# Substitutions in a minibinder against a DUF7689 protein

The target is a DUF7689 domain-containing protein from Frateuria aurantia.

Target sequence, possibly a single domain: MPGGNLMGDWFDLAKEKGFPRLTKSSSRITSTETSRYNCLAWAANVENRWWWPYGDAWWPENVPRTLDIDSLKAAYRTVGFVDCNDGLLEADIEKIALYALNSEFTHAARQLPSGKWASKMGHSHDIEHDCVTTVEGGIYGECVAYMCRRRAID

Starting binder: MREELARAIRGGRQKAIFELMREVIEDPEEFSEEELDKLEEAAELLYLFLNFPQRLYERFKREVERRR

The predicted pose of the binder on its target:
Amino acid sequence: MPGGNLMGDWFDLAKEKGFPRLTKSSSRITSTETSRYNCLAWAANVENRWWWPYGDAWWPENVPRTLDIDSLKAAYRTVGFVDCNDGLLEADIEKIALYALNSEFTHAARQLPSGKWASKMGHSHDIEHDCVTTVEGGIYGECVAYMCRRRAID
Amino acid sequence: MREELARAIRGGRQKAIFELMREVIEDPEEFSEEELDKLEEAAELLYLFLNFPQRLYERFKREVERRR
């Protein structure tokens, strides 16, 4: 993990700039900074490309290229996610939380086996956070939906 | 500052902010220094923490810096 000063400096900046509920006690950095993948790709367990409806990023063919939450859900349906009602931990189920601000989607967080959540913070770090609400209240807006799929069996 | 620009920035409206950045790239002289400063601030947050196209952001930043 990065050193304490780097973690503290990053958390202070992030809290000030757009994540008012983010704290060192409710979250931790779990990766170096990277631009190899973004939050949407990472929530689908993809670490080698960006998913976004426009720009240089990839988006599934035949899914509308809009920032509507329904478009985001349609994109995740192409990889086996279906709507679900909550973020409660369930055996053999992986869940994602979808976020929006002013009717535009912003982010997706991935549920961990512990019941905590992980987020790829844009061009920055992966973080682990206690609750879906930890990254709410600012530039990601609020969690507005959950989707889930059965974990792959090995 | 234009009302529509100010509203887009205050609300974090990604689509509107992206279109304003394209307008700056095409015609930076149509924007006041205050508008460029506020748009730059909003664009940086989108770039750092959301899924923002790097090449668009870099072109936008170059045009803003040329005004300084």
């Amino acid at each position: 993990m990065p050193g304490g000063n780097l973690m503290g400096d990053w958390f202070d900046l992030a809290k000030e700039k757009g994540f008012p509920r983010l704290t060192k006690s409710s979250s931790r950095i779990t990766s170096t900074e990277t631009s190899r993948y973004n939050c949407l790709a990472w929530a689908a367990n993809v670490e080698n490309r960006w998913w976004w409806p426009y720009g240089d990023a990839w988006w599934p063919e035949n899914v509308p290229r809009t920032l509507d939450i329904d478009s985001l859900k349609a994109a995740y349906r192409t990889v086996g996610f279906v709507d679900c009602n909550d973020g409660l931990l369930e055996a053999d189920i992986e869940k994602i939380a979808l976020y929006a601000l002013n009717s535009e989607f912003t982010h997706a967080a991935r549920q961990l086996p512990s019941g905590k959540w992980a987020s790829k913070m844009g061009h920055s770090h992966d973080i682990e956070h206690d609750c879906v609400t930890t990254v709410e209240g600012g530039i990601y807006g609020e969690c507005v939906a959950y989707m889930c799929r059965r974990r792959a069996i090995d | 500052m234009r009302e529509e620009l100010a509203r887009a920035i205050r609300g974090g409206r990604q689509k509107a902010i992206f279109e304003l950045m394209r307008e700056v790239i095409e015609d930076p002289e149509e924007f006041s220094e205050e508008e460029l400063d506020k748009l730059e601030e909003a664009a940086e947050l989108l770039y750092l923490f959301l899924n923002f196209p790097q090449r668009l952001y870099e072109r936008f930043k170059r045009e803003v810096e040329r005004r300084r």

Every structure and binding outcome here is a computed prediction, and none has been measured.

1. In the binder's third helix, L48 makes a backbone-to-backbone hydrogen bond with target H123. In the following loop, L50 rests on target T106, I139 and Y140. Is L48E+L50I predicted to bind more poorly than the starting design? Prediction: No, it binds better and becomes the incumbent. E48 keeps the backbone bond and adds a salt bridge to target K17, while I50 trades target I139 for W52. Either the charge pair or the new packing could account for the gain.

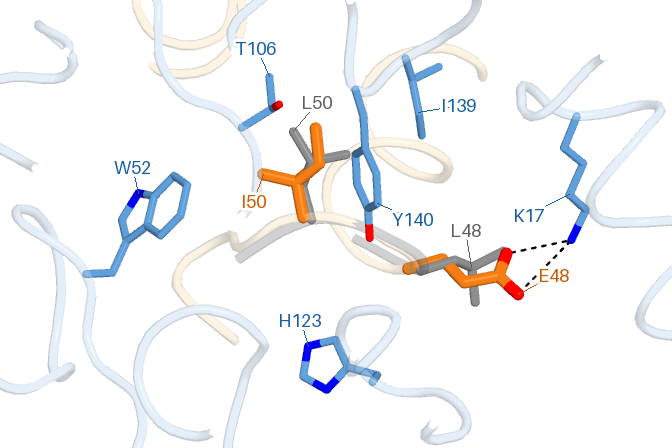
L48E and L50I near target K17, W52, T106, H123 and Y140, with old side chains gray, new ones orange and target residues blue. In every panel, a dashed line is a polar contact in that particular model; the discussion ignores those that don't recur across predictions.

2. Binder F49, at the end of helix 3, lies against target K17, F19 and I139, and its backbone hydrogen bonds to target Y140. Where should a prediction place F49L: stronger, weaker or unchanged? Prediction: Much weaker. The model cannot place this variant reliably, so there are no new contacts to inspect. Leucine is still hydrophobic, which suggests that the site needs the size or flat face of the ring.

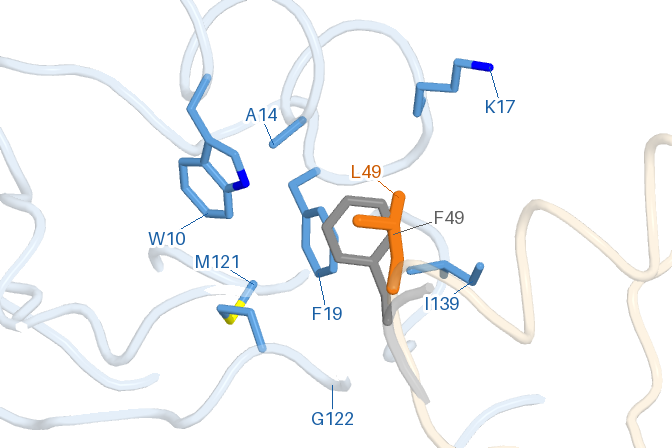
F49L among target W10, K17, F19, M121 and I139.

3. Binder Y47 in helix 3 leans on target H123 and bonds to it through the backbone, while I50 touches target W52, T106 and Y140. What does Y47F+I50K do to predicted affinity? Prediction: Lowers it sharply. Again no dependable complex emerges. A charge among largely nonpolar neighbours is a plausible cause, but the loss of the tyrosine hydroxyl cannot be judged separately.

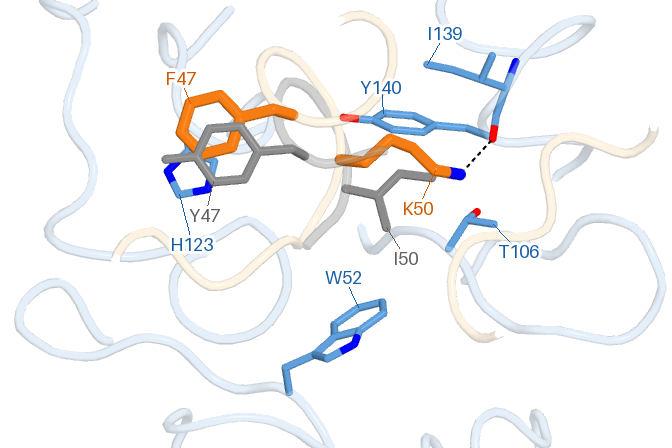
Y47F and I50K beside target W52, T106, H123 and Y140.

4. Neither binder F52, in the loop after helix 3, nor Q54, in helix 4, has a lasting contact with the target. Is modelled binding preserved, improved or reduced by F52I+Q54R? Prediction: Greatly improved, and this is the new incumbent. I52 only grazes target Y54. R54 forms a salt bridge with target D56, taking over from binder R55, and the backbone of binder N51 gains a hydrogen bond to target Y54. The loop may sit more comfortably, but these modest changes do not fully explain so large a gain, and neither substitution can claim it alone.

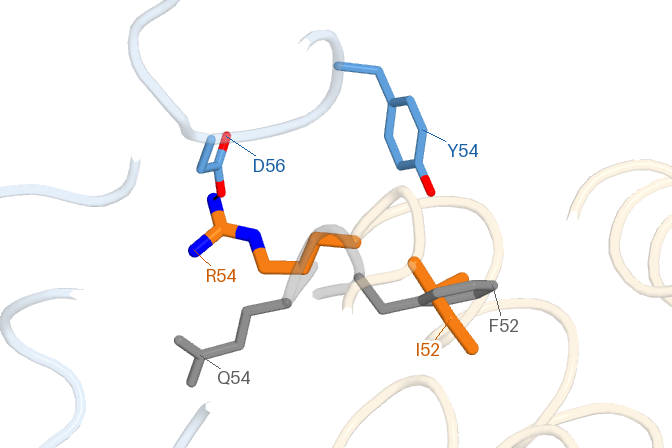
F52I and Q54R with target Y54 and D56.

5. Binder L45 in helix 3 rests against target K17, and I50 against target W52, T106 and Y140. Should we expect L45F+I50M to bind more poorly than the incumbent? Prediction: Yes, more poorly. F45 stays on K17 and adds a backbone hydrogen bond to it, while M50 exchanges W52 for target I139. Farther away, binder G11 loses its bond to target N102, and binder Q14 leaves target L67 for W52. The pair seems to shift how the binder is seated.

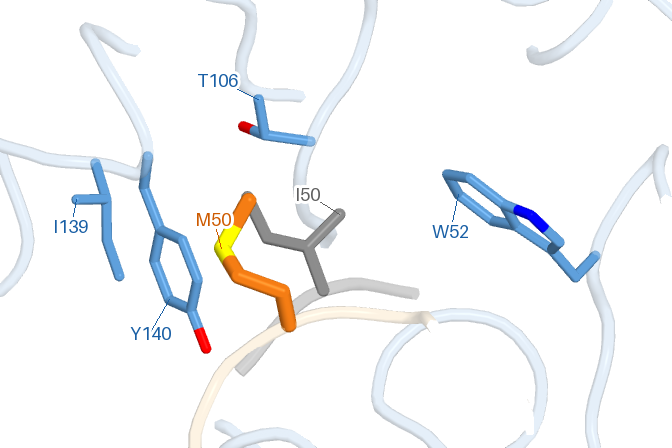
I50M with target W52, T106, I139 and Y140.

6. Binder R13, in the loop between the first two helices, just brushes target N102 and E104. Does R13S belong with the predicted stronger binders, the weaker ones or the unchanged? Prediction: Essentially unchanged, and the incumbent stays. S13 touches N102 and hydrogen bonds to E104, while binder Q14 stops packing against E104. These small changes may cancel, and the arginine's charge appears to contribute little.

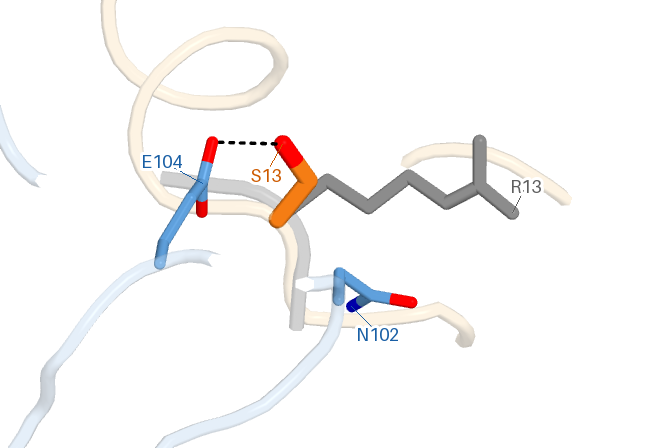
R13S next to target N102 and E104.

7. In helix 2, binder Q14 packs against target L67 and E104 and hydrogen bonds with target Y54, E104 and the backbone of F105. Binder F18 lies on target Y54. How does computed affinity respond to Q14R+F18N? Prediction: It falls. R14 bonds to the backbone of E104 and F105, and both it and binder K15 form salt bridges with E104. However, R14 gives up L67 and Y54, and N18 makes no persistent contact. The new charge pairs apparently cannot repay the lost packing.

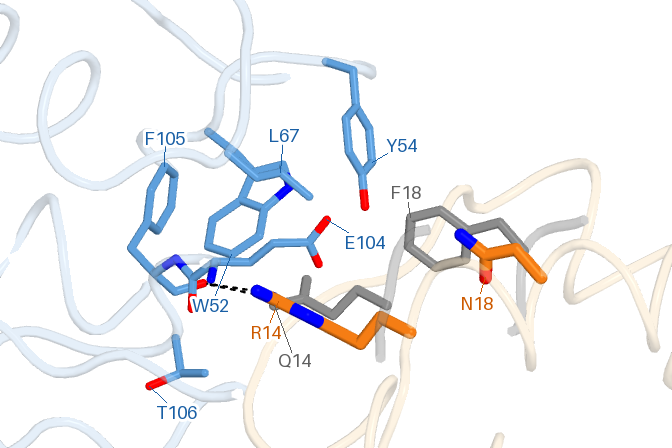
Q14R and F18N near target Y54, L67, E104 and F105.

8. Binder I50 still sits against target W52, T106 and Y140. Is predicted binding preserved, improved or reduced when I50L restores the starting residue? Prediction: Greatly reduced. L50 reaches target I139 but misses W52, and binder F49 loses its packing on target M121 and Y140. The two residues are isomers, so shape is the likely reason: isoleucine branches nearer the backbone, which may suit both W52 and the loop. This also suggests that L50I contributed in round 1.

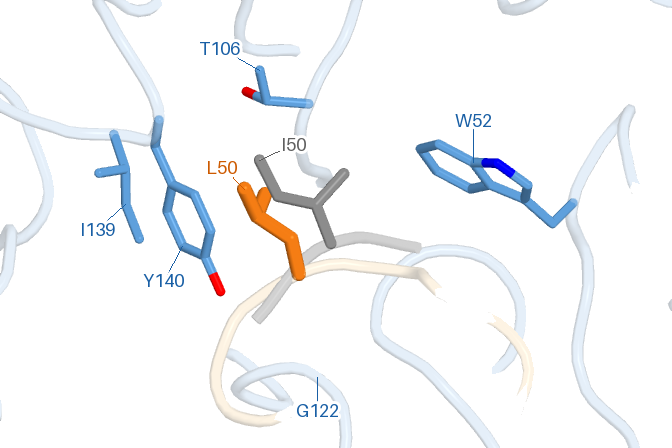
I50L among target W52, T106, I139 and Y140.

9. Binder K15 in helix 2 hydrogen bonds through its backbone to target E104, and Y47 leans on target H123. Is K15G+Y47Q a poorer binder than the incumbent in the model? Prediction: Yes, a poorer one. G15 keeps the backbone bond, and Q47 hydrogen bonds to H123 in place of packing on it. Glycine may loosen the helix, or the aromatic contact may be worth more than the polar ones that replace it.

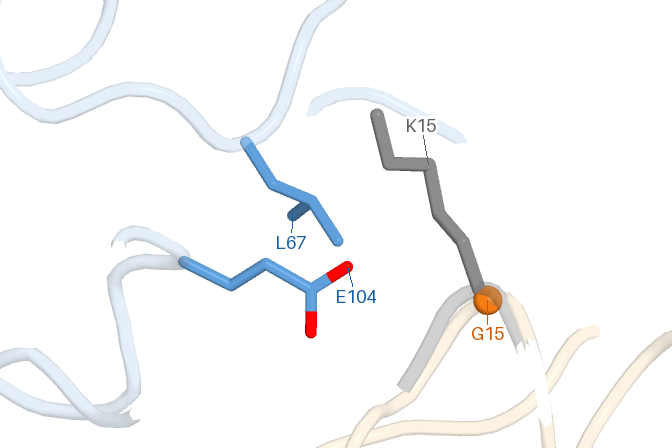
K15G with target L67 and E104.

10. Binder L45 contacts target K17, a lysine whose long stem offers some nonpolar surface. Would you expect L45Y to be stronger, weaker or no different? Prediction: Weaker. Y45 still rests on K17, but binder E48 now comes close to target E33, a like charge. That repulsion may contribute, though the contacts give no firm explanation. Together with round 5, the result offers no support for a ring at this position.

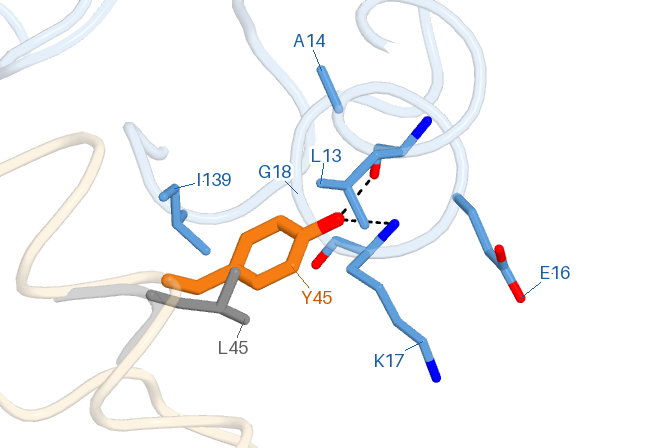
L45Y near target L13, A14, E16, K17 and I139.

11. Binder Y47 lies on target H123. Binder N51, in the loop after helix 3, packs against target W50 and W52, with its backbone bonded to target Y54. What does Y47L+N51G do to expected affinity? Prediction: Lowers it greatly. L47 maintains contact with H123, but G51 only skims W50 and H123, and binder F49 no longer packs on target Y140. Stripping the side chain from the tryptophans and making the loop more flexible is a likely cost, although Y47L may share the blame.

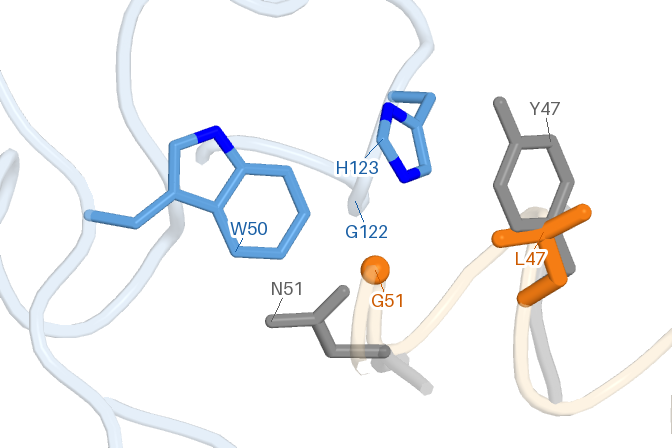
N51G and Y47L near target W50, G122 and H123, with the old binder laid onto the new pose.

12. The ring of binder F49 is now surrounded by target K17, F19, M121, I139 and Y140. Does F49S preserve, improve or reduce computed binding? Prediction: Reduces it severely. The model finds no trustworthy binding arrangement. A small polar serine would leave this mostly hydrophobic pocket unfilled, which agrees with the need for bulk inferred from F49L.

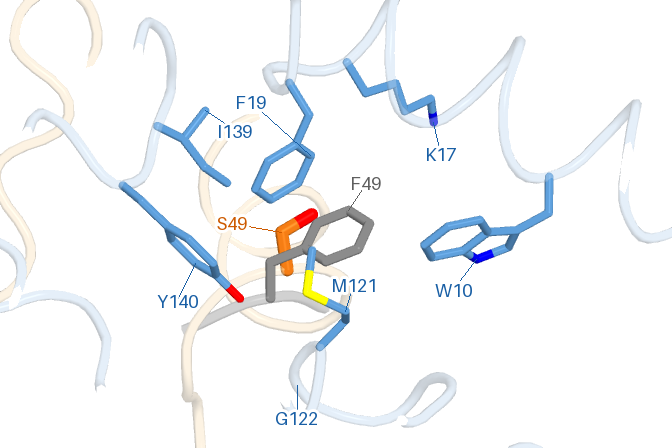
F49S among target K17, F19, M121, I139 and Y140.

13. Binder I50 touches target W52, T106 and Y140, and binder P53, in the same loop, rests on target Y54. Is I50V+P53R predicted to bind more poorly than the incumbent? Prediction: Yes, far more poorly. Its position on the target is too uncertain to read contacts from. Valine keeps the early branch but is a carbon shorter, and arginine removes the proline's restraint on the loop. Either could be responsible.

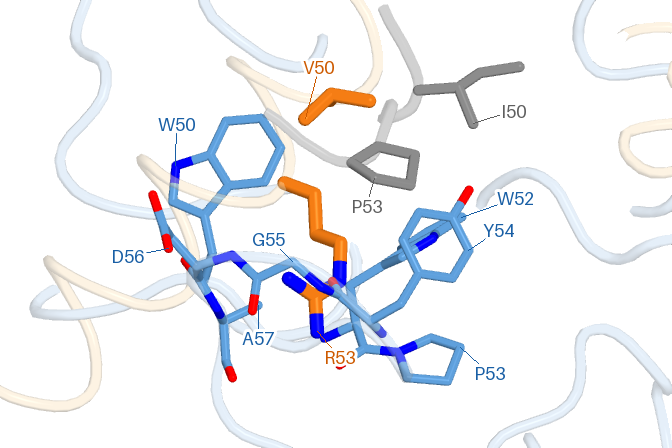
I50V and P53R near target W50, W52, Y54 and D56, with the variant laid onto the earlier design's pose.

14. Binder G12, in the loop before helix 2, makes only glancing contact with target L101 and E104. Which predicted bin takes G12H: stronger, weaker or no change? Prediction: Stronger, and it becomes the incumbent. H12 packs against target L101 and I139. Binder I50 also picks up I139 as F49 lets it go, and binder N51 loses its backbone bond to target Y54. The histidine ring probably covers nonpolar surface that glycine could not reach.

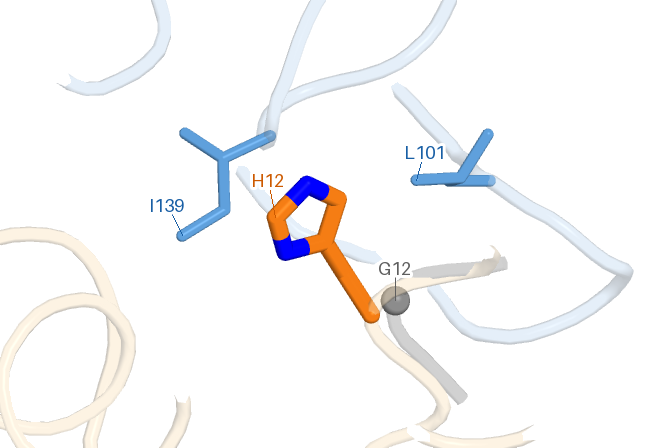
G12H beside target L101 and I139.

15. Binder H12 now lies across target L101 and I139. What happens to modelled affinity with H12E? Prediction: It drops. E12 makes only faint contact with target L101 and N102. Binder E48 and F49 both lose target K17, although binder R54 pairs with target D56. A carboxylate seems a poor match for this nonpolar patch, so merely having a side chain here is not enough.

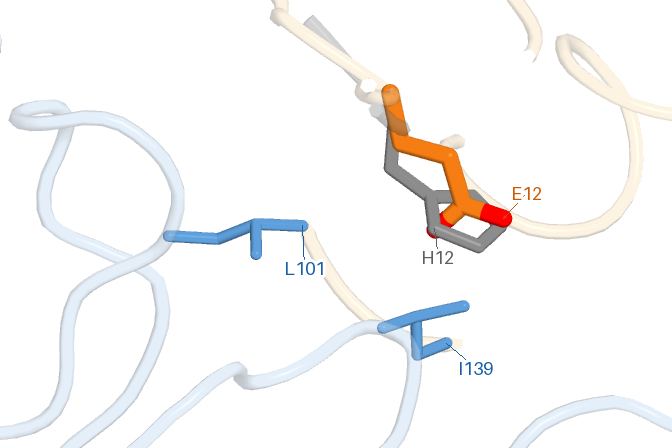
H12E beside target L101 and I139.

16. Binder F18 rests on target Y54, and F49 on target K17, F19, M121 and Y140. Is binding expected to be preserved, improved or reduced after F18I+F49I? Prediction: Greatly reduced. I18 still touches Y54. I49 keeps F19 and Y140 but falls short of K17 and M121, and binder E48 loses its backbone bond with target H123. The other substitutions at position 49 point to the missing F49 ring, though a cost from F18I cannot be excluded.

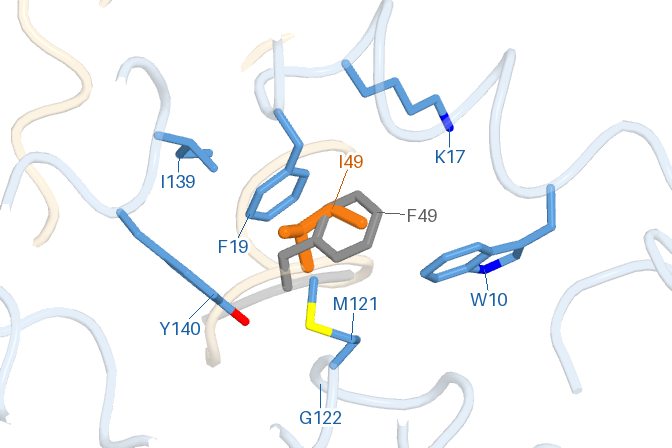
F49I among target K17, F19, M121, I139 and Y140.

17. Binder R13 lightly touches target N102 and E104, while I50 contacts target W52, T106, I139 and Y140. Does the model make R13N+I50L a poorer binder than the incumbent? Prediction: Yes, much poorer. N13 stays as peripheral as the arginine, and L50 again misses W52. Binder H12 also loses target L101, and binder Q14 loses its hold on E104. Since I50L alone was very costly in round 8, it is the likelier cause.

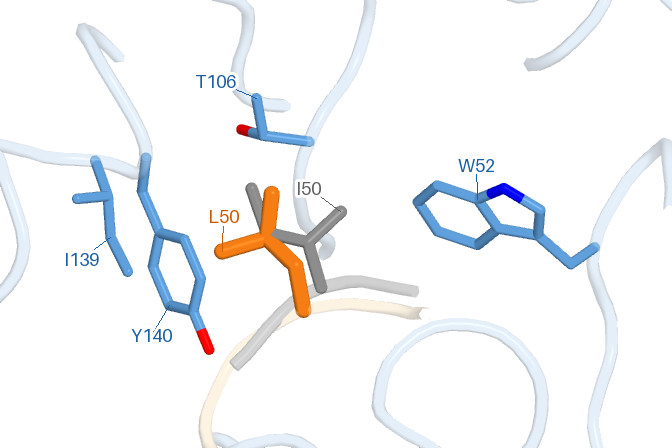
I50L with target W52, T106, I139 and Y140.

18. Binder I50 keeps the same neighbours, target W52, T106, I139 and Y140. Sort I50K by its predicted binding: stronger, weaker or unchanged? Prediction: Much weaker. K50 packs on T106, I139 and Y140 and hydrogen bonds to the backbone of I139, but it loses W52. Binder Q14 moves from target L67 and E104 toward W52 and T106. The new bond probably cannot make up for the poorer fit and the cost of partly burying a charge.

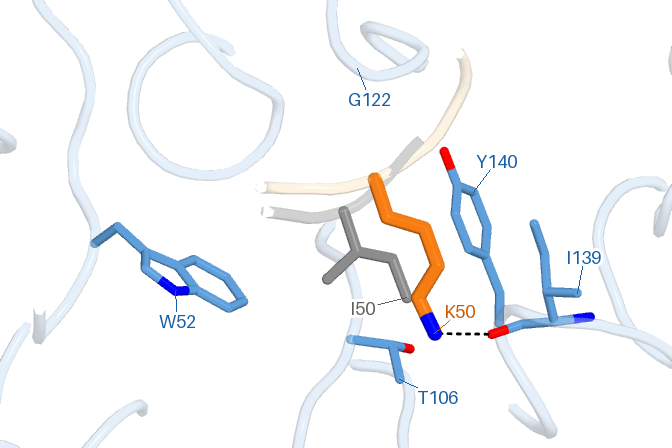
I50K among target W52, T106, I139 and Y140.

The best design overall comes from round 14 and carries G12H+L48E+L50I+F52I+Q54R. It is predicted to bind far better than the starting design, and its interface is modelled with confidence.

Final binder: MREELARAIRGHRQKAIFELMREVIEDPEEFSEEELDKLEEAAELLYEFINIPRRLYERFKREVERRR

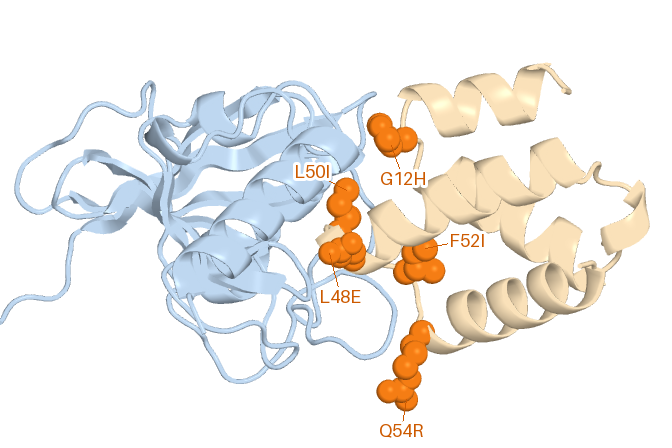
The whole final complex, with the target pale blue, the binder pale orange and side chains that differ from the start as orange spheres.

What does this target want from a binder? The predictions most clearly favor phenylalanine at binder position 49, filling the pocket of target K17, F19, M121 and Y140, and isoleucine at 50, reaching target W52 as well as T106, I139 and Y140. Leucine, methionine and lysine at 50 all miss W52. At position 12 they favor histidine over glycine or glutamate, against target L101 and I139.

The support for other positions comes largely from paired substitutions and is less certain. It favors keeping binder Q14 on target L67, E104 and F105, binder F18 and P53 on target Y54, binder Y47 on target H123, and binder N51 on target W50 and W52. Binder E48 suits target K17. The binder's I52 and R54 bring a large predicted gain together, though neither makes a firm contact in the final model. Binder position 13 accepts serine.

The predictions argue against smaller side chains at binder position 49, a charge at 50, an acid at 12 and tyrosine in place of L45. Added hydrogen bonds and salt bridges repeatedly fail to compensate when close packing is lost.